# Reshaping a minibinder for a CarD-like protein

A lone tryptophan, set in a loop between helices, was the most distinctive residue of this binding site. Leucines and isoleucines formed a hydrophobic surface beside it, bordered by charged and polar side chains. The target was a bacterial CarD-like/TRCF RNAP-interacting domain-containing protein, and the binder was a helical minibinder of 65 residues.

Target sequence: MRVTKDAMVALGYGKYFRADHIVGLVPIEEGRGPGQRTYVYVEGHGAPVVASRSESAILRDMVETPREITRAREQHHLLADILDSVKNLDPTLRSIIRSQGQWDLTRLEEQIMDLLEEVES

Starting binder: SEFVEAIREKFEEAKESPDPLKVFGSAAGAIAKRVIREVKDEIELLRELKIIFESLVEFQREMNQ

In silico complex, binder last:
Amino acid sequence: MRVTKDAMVALGYGKYFRADHIVGLVPIEEGRGPGQRTYVYVEGHGAPVVASRSESAILRDMVETPREITRAREQHHLLADILDSVKNLDPTLRSIIRSQGQWDLTRLEEQIMDLLEEVES
Amino acid sequence: SEFVEAIREKFEEAKESPDPLKVFGSAAGAIAKRVIREVKDEIELLRELKIIFESLVEFQREMNQ
Repeated sequence: MRVTKDAMVALGYGKYFRADHIVGLVPIEEGRGPGQRTYVYVEGHGAPVVASRSESAILRDMVETPREITRAREQHHLLADILDSVKNLDPTLRSIIRSQGQWDLTRLEEQIMDLLEEVES
Repeated sequence: SEFVEAIREKFEEAKESPDPLKVFGSAAGAIAKRVIREVKDEIELLRELKIIFESLVEFQREMNQ
């Protein structure tokens, strides 16, 4: 089970925290009504934050699904492979593609590099 | 999708063309109608783009021999 990076998790009461900064979830005592609450321990905070959501609901929002991880990995590999191939086209073919297909492969390379940098974070 | 179909048609044209470099240039033009950021999540399209560009690199190597 892996914690999602850079995802915001809603705690209720208008509170949002990064999933990867939550270090603990402790349900608030039995005897609570139908509204389950949770003490949420956040990295760098001295006291827990009270959430209007159950521990299991918060945990579910914090974790990545294996399917999403697999798709992101495949996307990254495909983009990297495309970039490598485009960089290996010589100037003659790049010029033909621009003149016949009206496509600037240098711009394509830049766009793919930007996308790969976003994924690597 | 229509985008993938357009690419496939151009690729098949290139196989039968007396000027394959010109036809491959046109196939790249069909790709240029869309910004890569808009299609980054279409895994099937990315697989087709990979095949197309790898084929172009291989074709280029054969032409340079």

All structures and changes in binding described here were computed, and none was measured experimentally. Each mutant carried one substitution in the binder and was compared with its parent, the best design up to that point.

## 1. D41S

The binder's loop residue D41, which hydrogen-bonded to target Q75, became serine. The mutant ranked worse and was dropped. It could not be placed reliably on the target, so the cause remained uncertain, although serine lacks both the reach and the charge of aspartate.

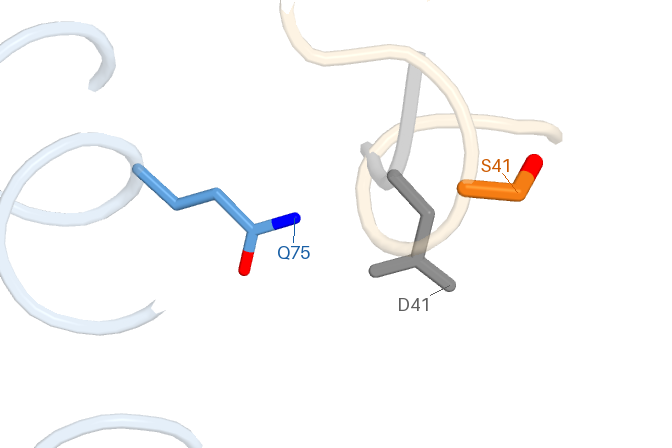
D41S beside target Q75, with the old side chain in gray, the new one in orange and the target in blue. Only one of the repeated predictions is pictured each time, with dashes for its possible hydrogen bonds; a bond that most other predictions lack is treated as absent in the text.

## 2. F53L

Leucine replaced F53 of binder helix 3, whose ring nestled among target I82, V86, L89, W103 and L108. Predicted affinity fell, and phenylalanine stayed. Leucine reached only I82 and V86, suggesting that it left part of this hydrophobic pocket unfilled.

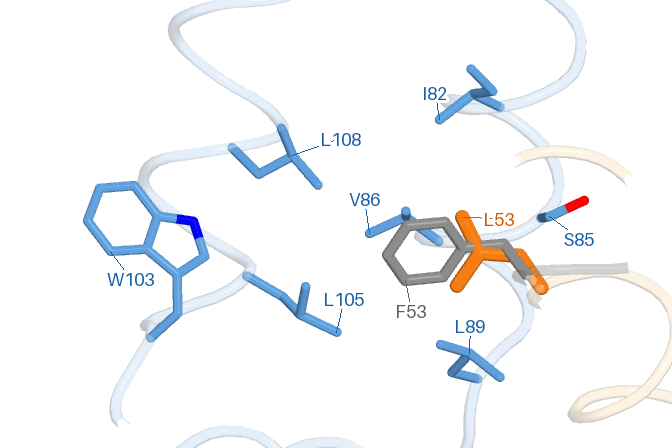
F53L among target residues including I82, V86, L89, W103 and L108.

## 3. A32T

A32 in binder helix 2 lay against target W103 and was changed to threonine. The ranking was about the same, so the parent remained. Threonine still touched W103, while binder I43 lost contact with target L78. The extra bulk apparently fitted but found no new partner.

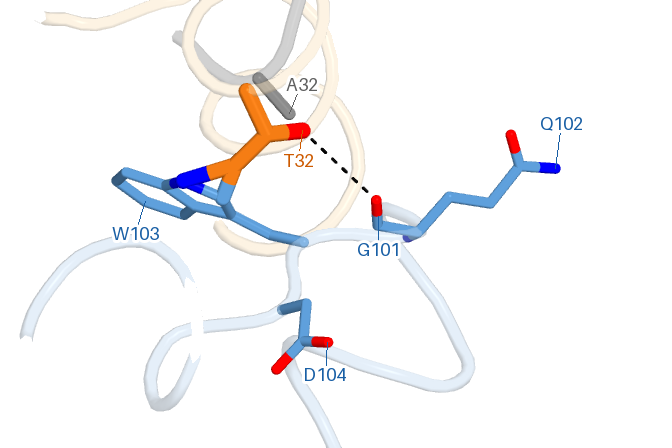
A32T beside target G101, Q102, W103 and D104.

## 4. F53W

Binder F53, in the pocket lined by target I82, V86, L89, W103 and L108, was enlarged to tryptophan. The predicted effect was neutral, and the substitution was not kept. The new ring exchanged contact with W103 for L105. Taken with F53L, this suggested that either large aromatic could fill the pocket better than leucine.

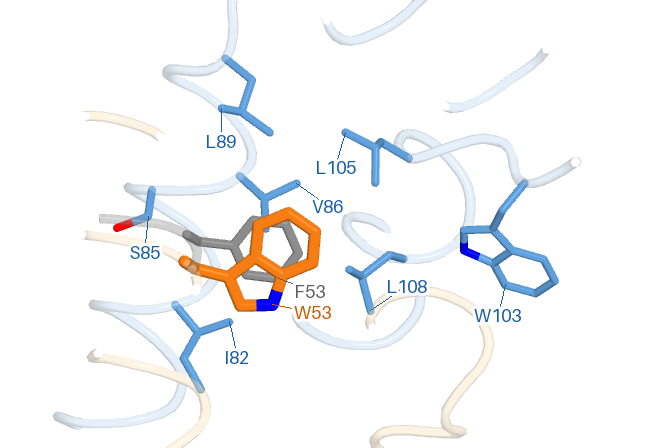
F53W among target residues including I82, L89, W103, L105 and L108.

## 5. K50A

K50 in binder helix 3 rested on target L78 and D81 and formed a salt bridge with the latter. Trimming it to alanine left predicted affinity essentially unchanged, and the parent stood. Alanine only grazed target L78 and I82, and binder I43 came away from L78. The salt bridge seemed dispensable in this parent.

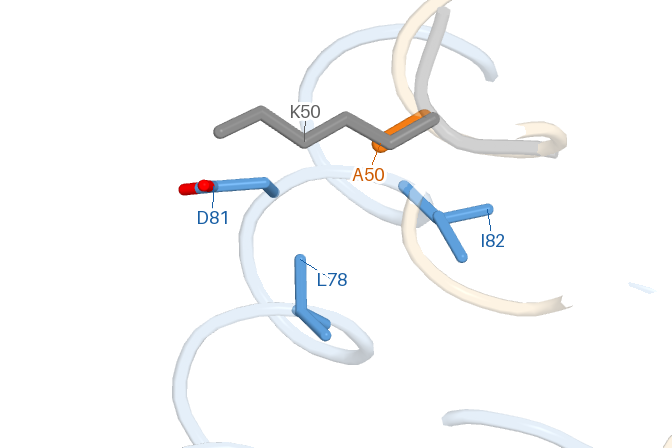
K50A with target L78, D81 and I82.

## 6. L49K

Lysine replaced L49, a binder helix 3 residue touching target I82. The mutant came out far behind in the prediction and was discarded. No dependable bound arrangement emerged. A plausible cause was the cost of burying a charge among hydrophobic side chains, which could disturb the interface or the binder's own fold.

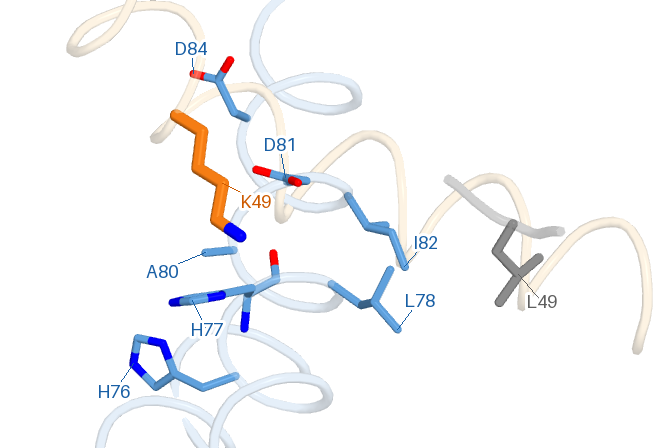
L49K overlaid on the parent's pose, near target residues including L78, D81 and I82.

## 7. I31V

I31 in binder helix 2, which touched target W103, was shortened to valine. The mutant ranked level with the parent and was not adopted. Valine made no consistent contact with the target, so this particular approach to W103 probably contributed little.

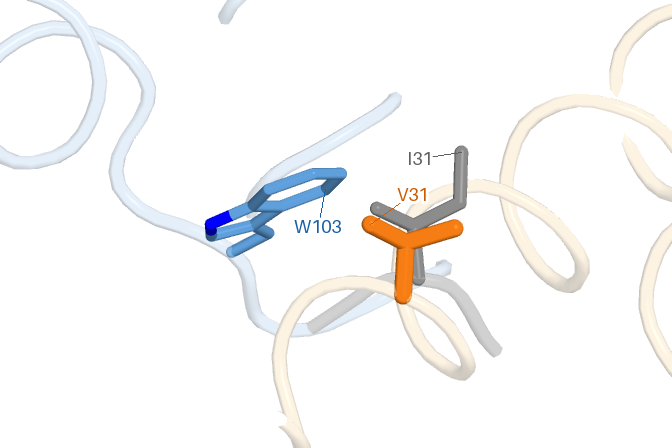
I31V beside target W103.

## 8. S26I

S26 in binder helix 2 only brushed target Q100 before it became isoleucine. Predicted affinity rose sharply, and this mutant became the parent.

Isoleucine settled against Q100. Elsewhere, binder K33 gained a hydrogen bond to the backbone of target G101, binder L21 shifted from target I96 to L93, and binder I36 moved from target L108 to W103. Binder K22 lost contact with Q100. The gain may have come both from covering the aliphatic part of the glutamine and from reseating helix 2 against the tryptophan's loop.

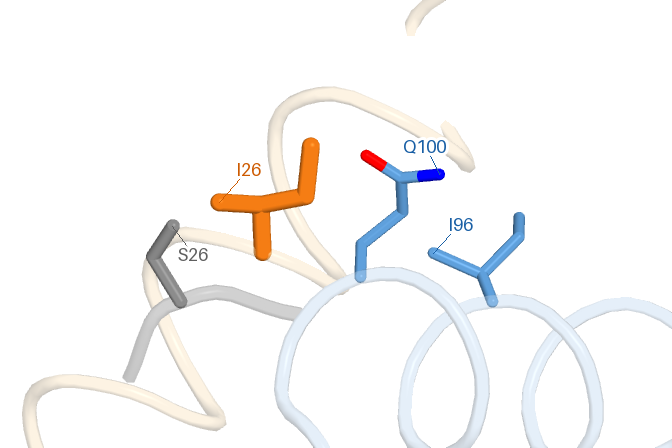
S26I with target I96 and Q100.

## 9. K50V

In the new parent, binder K50 touched target I82 and retained its salt bridge with D81. With valine there, the predicted effect was strongly negative, so lysine stayed.

Valine contacted target L78, D81 and I82, but helix 2 reverted toward its starting contacts, losing the K33 bond to target G101 and the I36 contact with target W103. Binder D41 also lost a salt bridge with target R71. Since alanine had been tolerated, albeit in the earlier parent, lost charge alone was an unconvincing explanation. Valine's branching near the backbone may have suited the helix or its seating poorly.

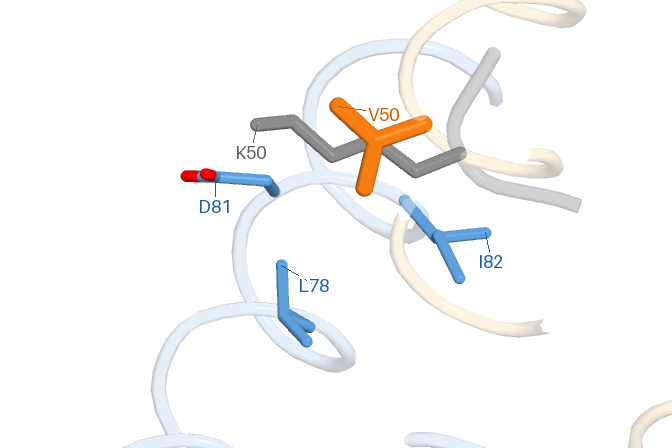
K50V with target L78, D81 and I82.

## 10. S17A

Alanine replaced S17, a binder loop residue with no lasting target contact. Predicted affinity hardly moved, and the parent was retained. Alanine also stayed clear of the target, which probably explained the indifference.

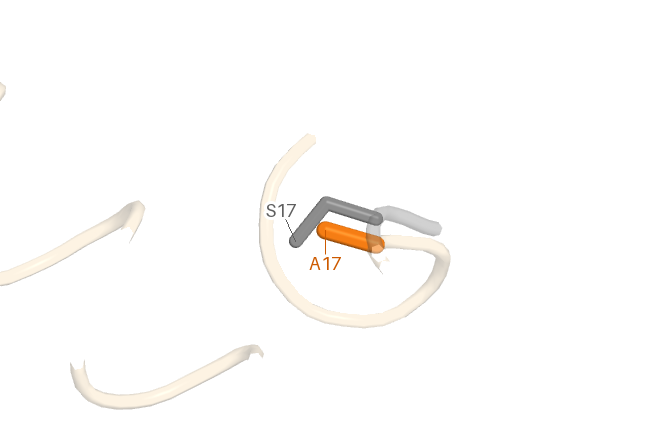
S17A, with no target residue near enough to draw.

## 11. Q60I

Q60 in binder helix 3 hydrogen-bonded to the backbone of target N88 and D90 and lay against L89, D90 and L93. The isoleucine mutant ranked far worse and was rejected. Its position on the target was unresolved. Isoleucine's side chain cannot form hydrogen bonds, so the substitution likely removed a polar anchor.

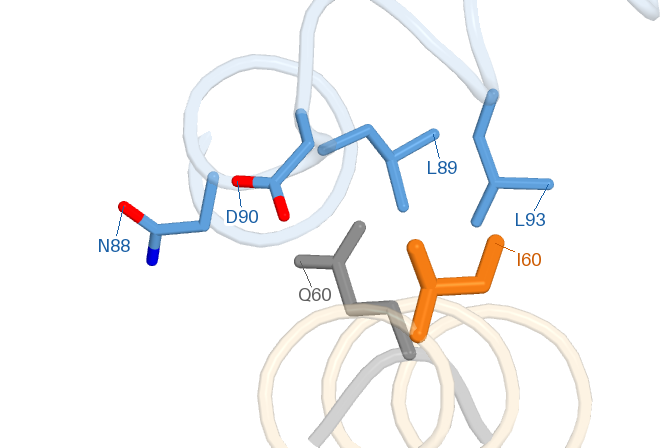
Q60I overlaid on the parent's pose, with target N88, L89, D90 and L93.

## 12. K33S

K33 in binder helix 2, hydrogen-bonded to the backbone of target G101, became serine. Predicted affinity decreased, and lysine was kept. Serine touched target W103 instead, apparently too short to reach G101 and unable to make up for that bond.

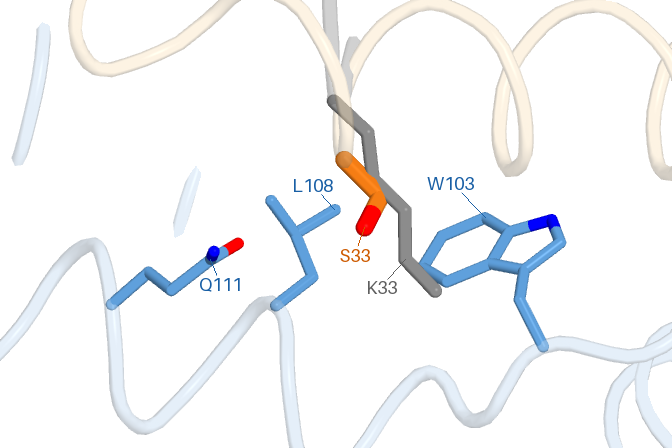
K33S with target W103, L108 and Q111, the parent overlaid on the mutant's pose.

## 13. G29T

G29 in binder helix 2 had no persistent target contact and was replaced by threonine. This mutant came out ahead in the prediction and became the parent, carrying S26I with it. Threonine fitted against target G101 and W103. Binder K22 regained target Q100, while binder L21 and Q60 lost target L93. Threonine probably filled a gap beside the loop, and replacing flexible glycine may also have steadied the helix.

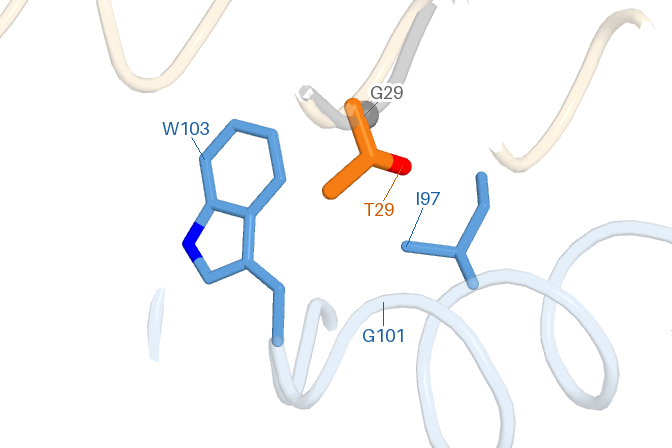
G29T with target I97, G101 and W103.

## 14. R47K

R47 in binder helix 3 formed a salt bridge with target E74 and leaned on L78. When it became lysine, predicted affinity fell steeply, and the mutant was set aside.

Lysine preserved both interactions, so local contacts did not explain the result. Farther away, binder K22 and I26 lost target Q100, with I26 moving to I96, and binder T29 traded target G101 for I97 and L105.

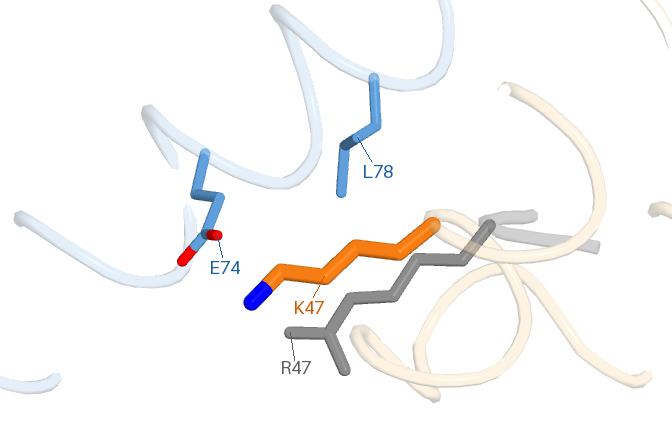
R47K with target E74 and L78.

## 15. R47M

The same binder arginine, paired with target E74 and touching L78, was changed to methionine. The mutant ranked about even with the parent, which remained. Methionine kept the L78 contact without the salt bridge, while binder E42 gained a hydrogen bond to target Q75 and binder I43 met L78. The charge pair seemed replaceable, and it had not protected the lysine mutant.

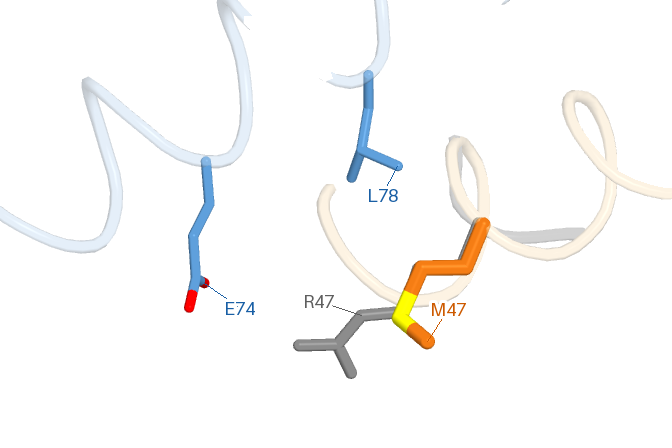
R47M with target E74 and L78.

## 16. E54T

Threonine replaced E54 in binder helix 3, which only skimmed target S85. The predicted effect was negligible, and glutamate stayed. Threonine's contact with S85 was just as faint, consistent with a peripheral position.

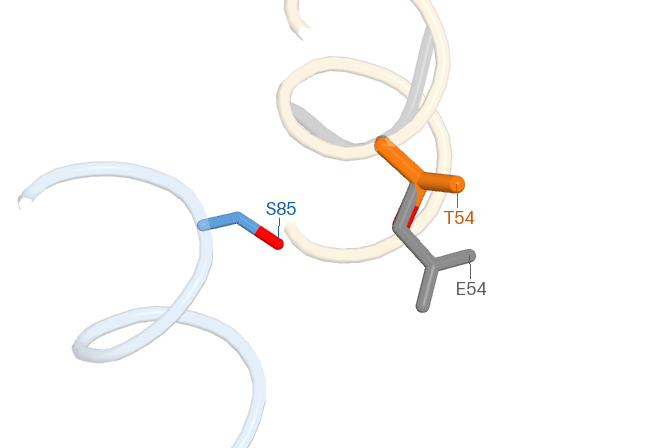
E54T beside target S85.

## 17. L56A

L56 in binder helix 3 sat among target L89, L93 and I97 and was cut back to alanine. Predicted affinity decreased greatly, so leucine was retained. Alanine scarcely reached L89 and L93, and helix 2 contacts rearranged, with binder K22 and I26 both leaving target Q100. The smaller side chain probably left a hollow in the hydrophobic interface.

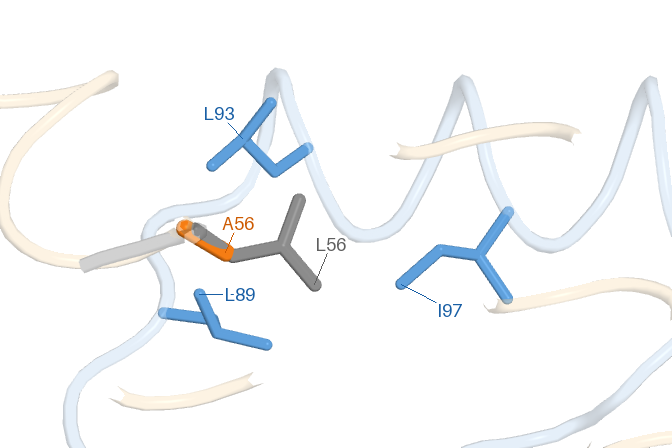
L56A with target L89, L93 and I97.

## 18. K22Y

K22 in binder helix 2 lay along target I96 and Q100 and became tyrosine. The prediction put the mutant roughly level with the parent, and it was not carried forward. Tyrosine kept both contacts and hydrogen-bonded to Q100, while binder E42 bonded to target Q75. These bonds may merely have replaced similar ones to water.

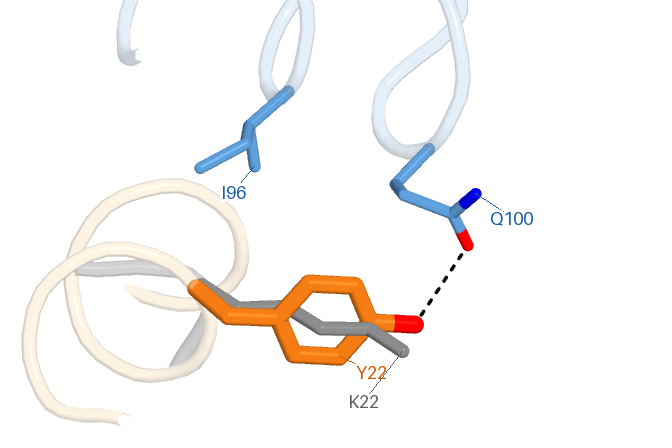
K22Y with target I96 and Q100.

## The final design and what the target wanted

The best design combined S26I and G29T and ranked far better than the start, with a confidently predicted interface.

Final binder: SEFVEAIREKFEEAKESPDPLKVFGIAATAIAKRVIREVKDEIELLRELKIIFESLVEFQREMNQ

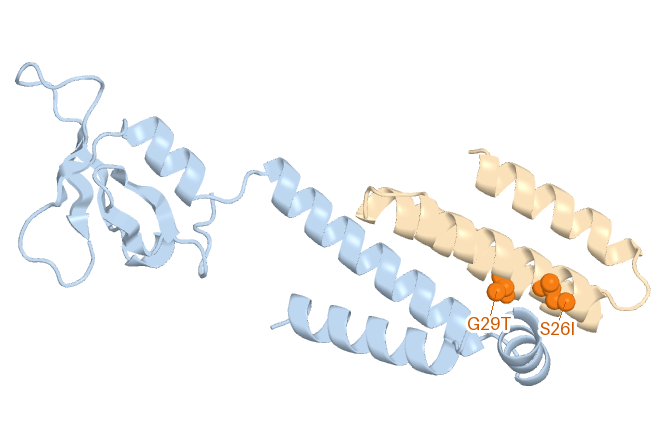
The final complex, with the target in pale blue, the binder in pale orange and the substituted side chains I26 and T29 as orange spheres.

The predictions favored a well-filled hydrophobic center on binder helix 3: a large aromatic at 53 for the pocket around target I82, V86 and L89, leucine at 56 against target L89, L93 and I97, and leucine over lysine at 49. On binder helix 2, they favored isoleucine at 26 against target Q100 and threonine at 29 against target G101 and W103.

Around that center, they preferred polar side chains long enough to reach the target's backbone, with binder K33 bonding to G101 and binder Q60 to N88 and D90. They also preferred aspartate at binder position 41, which ended up paired with target R71.

The binder changes they disfavored were shrinking 53 or 56, putting lysine at 49, removing those polar anchors, and introducing valine at 50 or lysine at 47, even though alanine at 50 and methionine at 47 were tolerated in their respective parents. The substitutions tried at binder positions 17, 22, 31, 32 and 54 made little predicted difference.